The target was a bacterial PatA-like N-terminal domain-containing protein.

Target sequence: MMERNYKYRGDLRSTTLPEMLHTIHRTRVPGVIEARRGEIVKQVWVKDGDVIHAASNDREDSLGAYLERTRRLEPKDLAAAEALRQASHRRLGELLVERGLLSPAAIHEAIREQNEAIVWSLFAWPEGEVTFSLGGELPPGVVRILIPMRQVILHGIRRAPDAKPLVAQLGRRETVFAPSYTVADLIEIALDEVELKLLRLVNGRRNLYELCTQGPLTPAENGKLVYAYHLLQLVRLAAPEDGVIKIKLKTE

Starting nanobody, numbered sequentially along the chain: QVQLVESGGGLVQPGGSLRLSCAASGRTFRDDLMNWVRQPPGKGLEWVSGIIVAPNLTTYADSVEGRFTIIRDNDKKMVYLQMTSLKTEDTAVYYCAKGIPMGGKRRFDYEGQGTQVTVSS

Predicted starting complex, target first:
Amino acid sequence: MMERNYKYRGDLRSTTLPEMLHTIHRTRVPGVIEARRGEIVKQVWVKDGDVIHAASNDREDSLGAYLERTRRLEPKDLAAAEALRQASHRRLGELLVERGLLSPAAIHEAIREQNEAIVWSLFAWPEGEVTFSLGGELPPGVVRILIPMRQVILHGIRRAPDAKPLVAQLGRRETVFAPSYTVADLIEIALDEVELKLLRLVNGRRNLYELCTQGPLTPAENGKLVYAYHLLQLVRLAAPEDGVIKIKLKTE
Amino acid sequence: QVQLVESGGGLVQPGGSLRLSCAASGRTFRDDLMNWVRQPPGKGLEWVSGIIVAPNLTTYADSVEGRFTIIRDNDKKMVYLQMTSLKTEDTAVYYCAKGIPMGGKRRFDYEGQGTQVTVSS
Repeated sequence: MMERNYKYRGDLRSTTLPEMLHTIHRTRVPGVIEARRGEIVKQVWVKDGDVIHAASNDREDSLGAYLERTRRLEPKDLAAAEALRQASHRRLGELLVERGLLSPAAIHEAIREQNEAIVWSLFAWPEGEVTFSLGGELPPGVVRILIPMRQVILHGIRRAPDAKPLVAQLGRRETVFAPSYTVADLIEIALDEVELKLLRLVNGRRNLYELCTQGPLTPAENGKLVYAYHLLQLVRLAAPEDGVIKIKLKTE
Repeated sequence: QVQLVESGGGLVQPGGSLRLSCAASGRTFRDDLMNWVRQPPGKGLEWVSGIIVAPNLTTYADSVEGRFTIIRDNDKKMVYLQMTSLKTEDTAVYYCAKGIPMGGKRRFDYEGQGTQVTVSS
């Protein structure tokens, strides 16, 4: 009996990528996200709520393009390795390691970073067809990586070119936020110093306008971070009792 | 209390149209994976369509694709099934359910009485 693979369909105009990734993380549903814009196709494999592989038919997303763009390999060494790859039908990473140009650890990290870049690039797509196919196995022979989904979402939102549609989902400029993160959240997401500074401004009294203008970045970038914190459940909309200052008396 | 309430069924002729409604109470609506399942007379449950509500991703059984459309309304916390080009084999009690239509172990959580759709000349 053939088991059916269910395929959900959507459109990036009506489906926000951050919400889709967050839902997949929360539900732990394994599958493959496929995004298509014209002839460009990108795929993201997810398992146990995290990203384990990404692929793209965009030449700018190739491992070779990534290594050249990040100056991890001189152009002539890359060109020589690409010629050998085409003649031998071997993987570029394997050839680079065998020729002593990059260590195995450096190649694995480059693949991980290249996979991340593929996923982050989707946050800039203003439109496209998207599908999520339940189940599915990694293609044979690919390097399995692990990218925590909440980190992908945070870093992807920061790369979104337009803050306005994201910030609009938070409410009005007077909307007040309160913290809802735990220590475990901070360890898992591993916020950087700037991200932590903004998160600590959320106190149950500051509104969206104040967070955007008093944060450590531009107002637009601070707004994107507040959106990310809200989506990731690090902050929540404040209730009336959250704005009450609680005074603790200490005696010496 | 979370409860699914179906409505909108009725008697229609072949080729006709009908829209079913599912009222979903509760604060987790946007996190839900919602489905329509149906029980034809004398037969077991049959999955019809599904939606991942928050990202608005939809999927359909082959027998209804192109004829049925699953729709969300986040403000009203409603999921609809817009049915067109109805056939006599679409006759069934339709239920709204939460769950994932995956593998041979399809576990749907439904609490409603369903809504009867009868397609007959």

All structures and effects on binding described here are a model's predictions, presumably reasonable but not measured.

## Candidate 1: T58I

The binder's T58 made a backbone-to-backbone hydrogen bond with target R9. When T58I was introduced, the predicted complex was weaker. I58 kept that bond, so the contacts did not explain the loss.

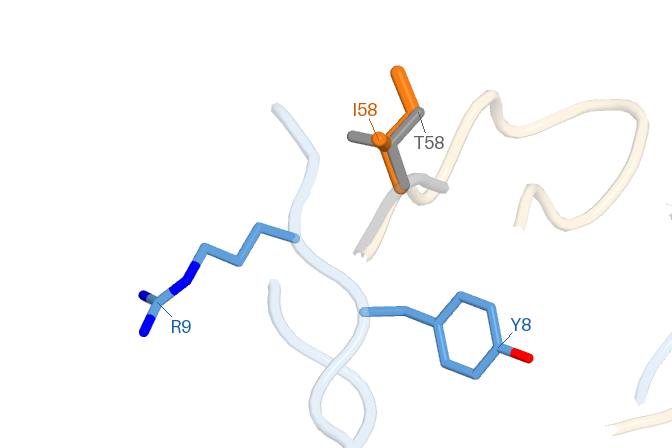
T58I beside target Y8 and R9, with the old side chain in gray, the new one in orange and target residues in blue. These views use one predicted model apiece and draw its polar contacts as dashes; the description keeps to bonds found in a majority of the models.

## Candidate 2: N56D

In the starting design, N56 only grazed target R9, G10, S14 and T15. Introducing N56D lowered the binder's predicted affinity. D56 brushed R9 alone, while the binder's P55 gained packing against target T15. A negative charge may have been unwelcome at this edge of the interface.

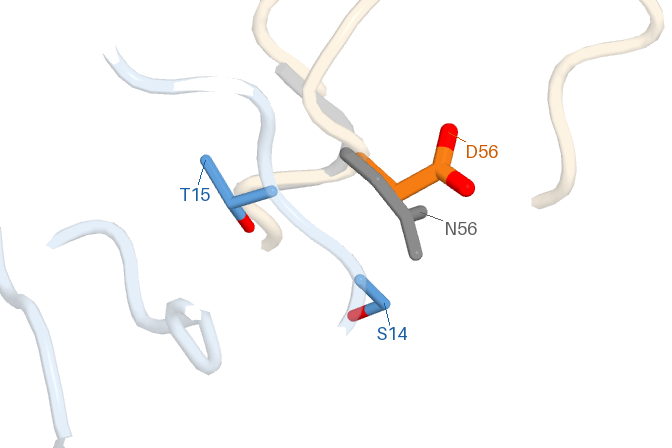
N56D near target S14 and T15.

## Candidate 3: P55A

The binder's P55 rested against target M20, and its backbone hydrogen-bonded to target T15. On this prediction, P55A would make binding much stronger.

A55 kept the M20 contact and lost the hydrogen bond, while the binder's L57 gained contacts with target G10 and V130. Removing the rigid proline ring probably let the loop settle and seat L57 more snugly. This candidate became the best design so far.

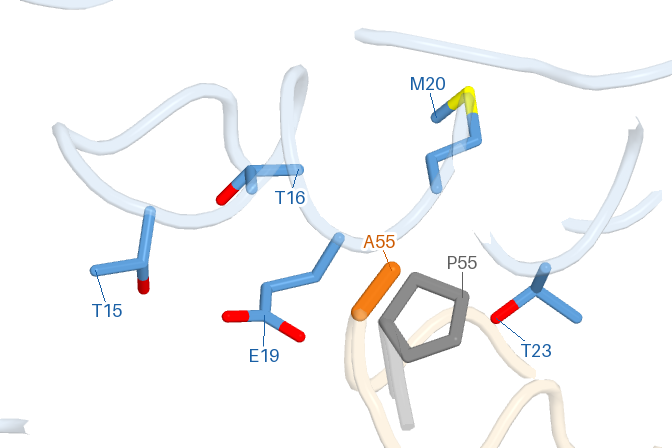
P55A among target T15, T16, E19, M20 and T23.

## Candidate 4: T58I with A55 in place

In the P55A design, T58 still formed its backbone bond with target R9. The computed outcome of T58I was a large loss of binding. The bond survived and the binder's L33 gained contact with target T27, but its L57 lost target V130. Isoleucine may have disturbed the seating of the neighboring leucine.

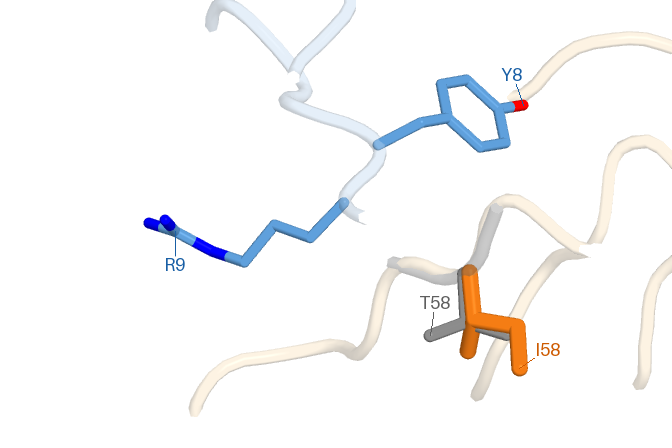
T58I in the P55A design, beside target Y8 and R9.

## Candidate 5: L57H

The binder's L57 nestled among target Y8, R9, G10, M20 and V130. With L57H, the modelled complex was much weaker than that of the best design so far. The model could not place H57 reliably, leaving its contacts unknown. A polar ring was plausibly a poor replacement for leucine in this largely nonpolar patch.

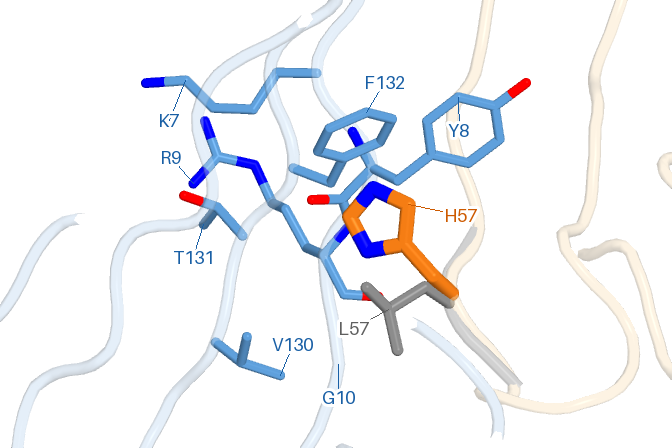
L57H laid onto the earlier design's pose, near target Y8, R9, G10 and V130.

## Candidate 6: T59Y

The binder's T59 hydrogen-bonded to the backbone of target K7 and lay against target Y8. Introducing T59Y sharply lowered the predicted affinity. No dependable placement emerged for Y59. Tyrosine also carries a hydroxyl, but on a much longer side chain, which probably could not fit so close to the target strand.

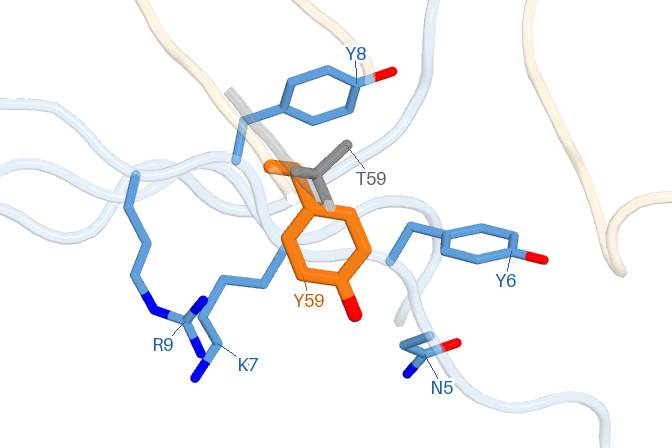
T59Y alongside target residues N5 through R9.

## Candidate 7: T58P

T58P changed the binder residue whose backbone paired with target R9. By the model's estimate, it would make binding much weaker.

The R9 bond persisted, and the binder's A55 and N56 gained hydrogen bonds to the target's S14 to T16 stretch. However, binder L57 lost target G10 and V130. Proline's constrained backbone may have shifted the loop, and the added bonds apparently did not make up for the lost packing.

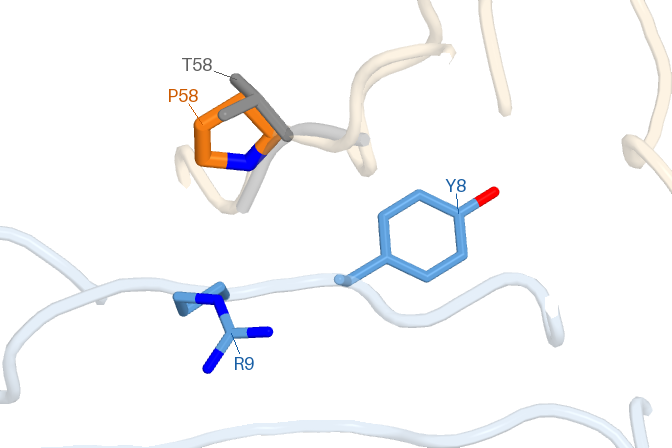
T58P beside target Y8 and R9.

## Candidate 8: G50Y

The binder's G50 made only glancing contact with target Y8. The predicted outcome of G50Y was a large loss of binding. The position of Y50 was too uncertain to assign contacts. There may simply have been no room for a large ring where glycine had sat.

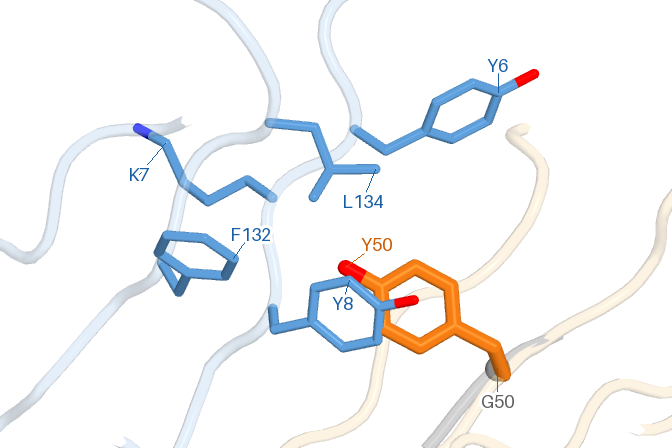
G50Y laid onto the earlier design's pose, near target Y6, Y8, F132 and L134.

## Candidate 9: R30L

The binder's R30 formed a salt bridge with target E19. When R30L was introduced, the predicted complex was about as tight as before. L30 made no lasting contact with the target, while binder A54 came to rest against E19. The salt bridge may have been worth little, as is common for exposed ones, or the new packing may have offset its loss. The substitution was not kept.

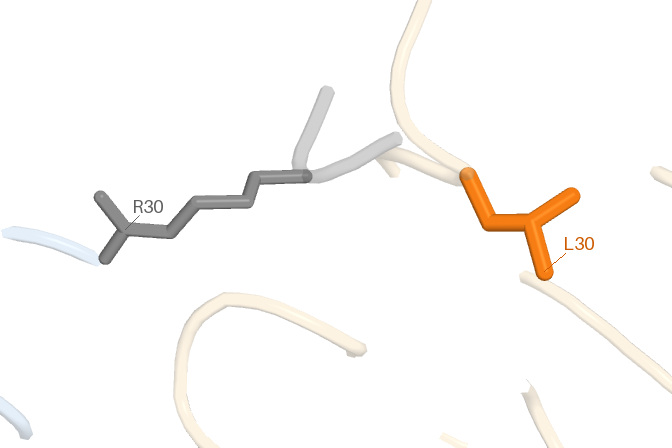
R30L with the old binder laid onto the new pose and no target residue close enough to draw.

## Candidate 10: L57F

The best design so far still carried only P55A, with L57 touching target Y8, R9, G10, M20 and V130. Introducing L57F lowered its computed affinity.

F57 kept all those partners and added target T16. Elsewhere, binder D32 gained a salt bridge with target R26, and binder A54 met target E19. These gains did not explain the result, though a flat ring may have fitted the patch less comfortably than a branched chain.

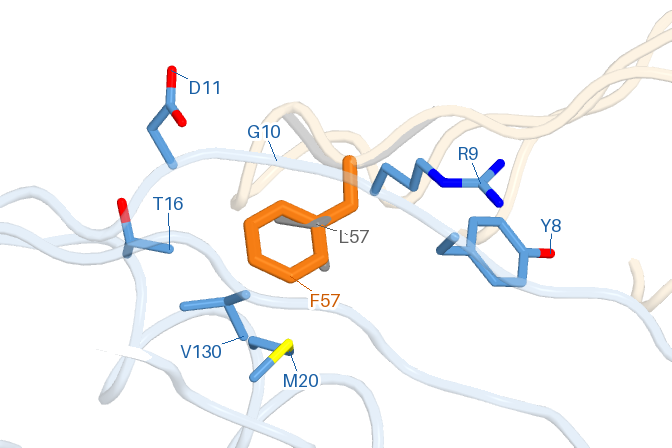
L57F among target Y8, R9, G10, T16, M20 and V130.

## Candidate 11: L33F

The binder's L33 only just reached target Y8, T23 and V29. On this prediction, L33F would make binding stronger.

F33 packed against all of them and target T27 as well, and binder P101 gained contact with Y8. The larger side chain probably filled a space that leucine had left partly empty. The candidate, carrying P55A+L33F, became the best design so far.

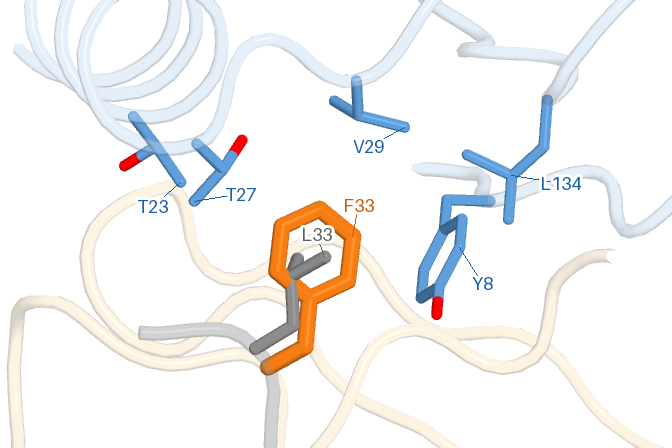
L33F among target Y8, T23, T27, V29 and L134.

## Candidate 12: L57W

With F33 in place, the binder's L57 still lay against target Y8, R9, G10, M20 and V130. The modelled outcome of L57W was a loss of binding.

W57 reached target T131 and F132 and hydrogen-bonded to T16, but gave up Y8. Binder I52 gained target M20, while binder P101 lost its backbone bond to target Y6. As with histidine and phenylalanine, a ring seemed to suit this site less well than leucine, here perhaps nudging the binder out of position.

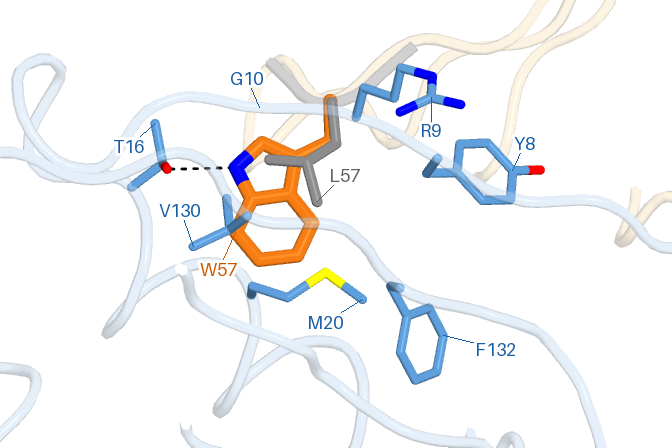
L57W among target Y8, T16, M20, V130 and F132.

## Candidate 13: F108L

The binder's F108 had no consistent contact with the target. With F108L, the predicted complex was essentially no different in strength. L108 likewise found no steady partner. Binder I52 gained target F132, while binder P101 lost its hydrogen bond to target Y6 and its packing against Y8. These indirect shifts may have been minor or may have cancelled out, and F108 was retained.

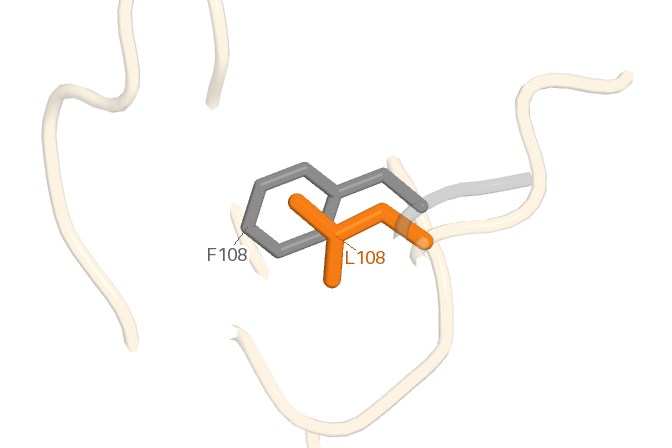
F108L, with no target residue near enough to draw.

## Candidate 14: T58I with F33 and A55 in place

In the best design so far, T58 remained paired with the backbone of target R9. Introducing T58I lowered the expected affinity here too. The bond again survived, and the contacts offered no explanation. Both isoleucine and proline lack threonine's hydroxyl, which may have helped support the binder's local structure.

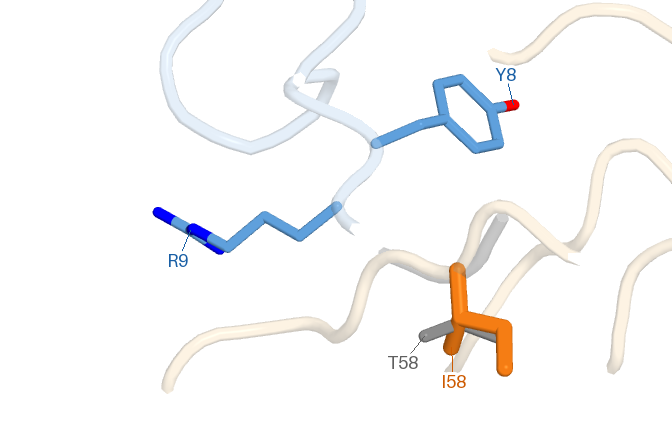
T58I in the P55A+L33F design, beside target Y8 and R9.

## Candidate 15: I52L

The binder's I52 pressed against target Y8 and T23. According to the model, I52L would make binding much weaker.

L52 kept Y8 but lost T23. Binder A55 formed a backbone hydrogen bond to target T15, and binder L57 traded target G10 for T15, recalling the starting design's contacts. Moving a single branch point may have been enough to push the loop back toward its earlier position.

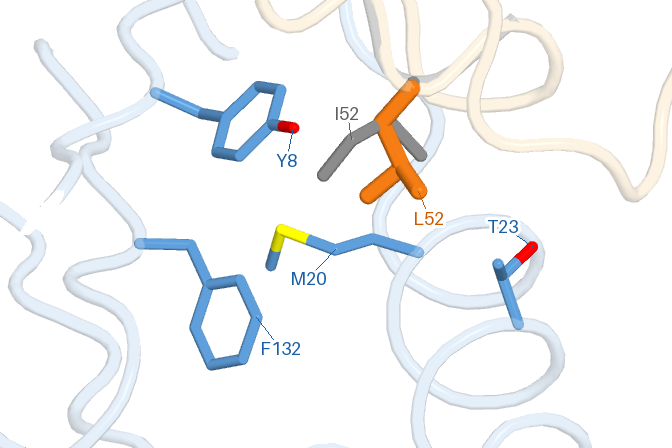
I52L among target Y8, M20, T23 and F132.

## The final design and what the target favors

The best design overall carried P55A+L33F. It was predicted to bind much more strongly than the starting nanobody, and its interface was modelled with confidence.

Final sequence: QVQLVESGGGLVQPGGSLRLSCAASGRTFRDDFMNWVRQPPGKGLEWVSGIIVAANLTTYADSVEGRFTIIRDNDKKMVYLQMTSLKTEDTAVYYCAKGIPMGGKRRFDYEGQGTQVTVSS

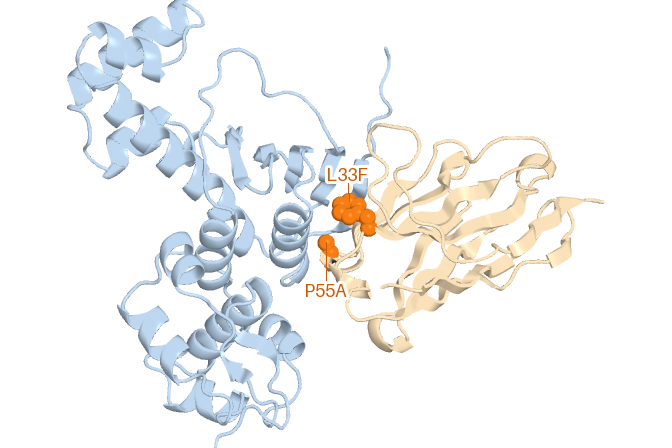
The final complex, with the target in pale blue, the binder in pale orange and the side chains introduced by P55A+L33F as orange spheres.

The modelled interface centered on target Y8, which met the binder's F33, I52, L57, T59 and P101. Binder T58 and T59 held the same target strand through hydrogen bonds to R9 and K7. Around this core, binder W47 and P101 contacted target Y6, binder D31 formed a salt bridge with target R26, and binder I100 to M102 covered target V29, P30 and L134.

The predictions favored a binder with phenylalanine at 33 to fill out loose packing, and a small alanine in place of proline at 55. They also favored keeping isoleucine at 52, leucine at 57, neutral asparagine at 56 and threonine at both 58 and 59. Leucine at 30 or 108 made little difference.

They argued against aromatic rings at 50, 57 and 59, aspartate at 56, isoleucine or proline at 58, and even the conservative change to leucine at 52. Extra contacts alone did not ensure better predicted binding, and every candidate that pulled residue 57 away from target Y8, G10 or V130 fared worse.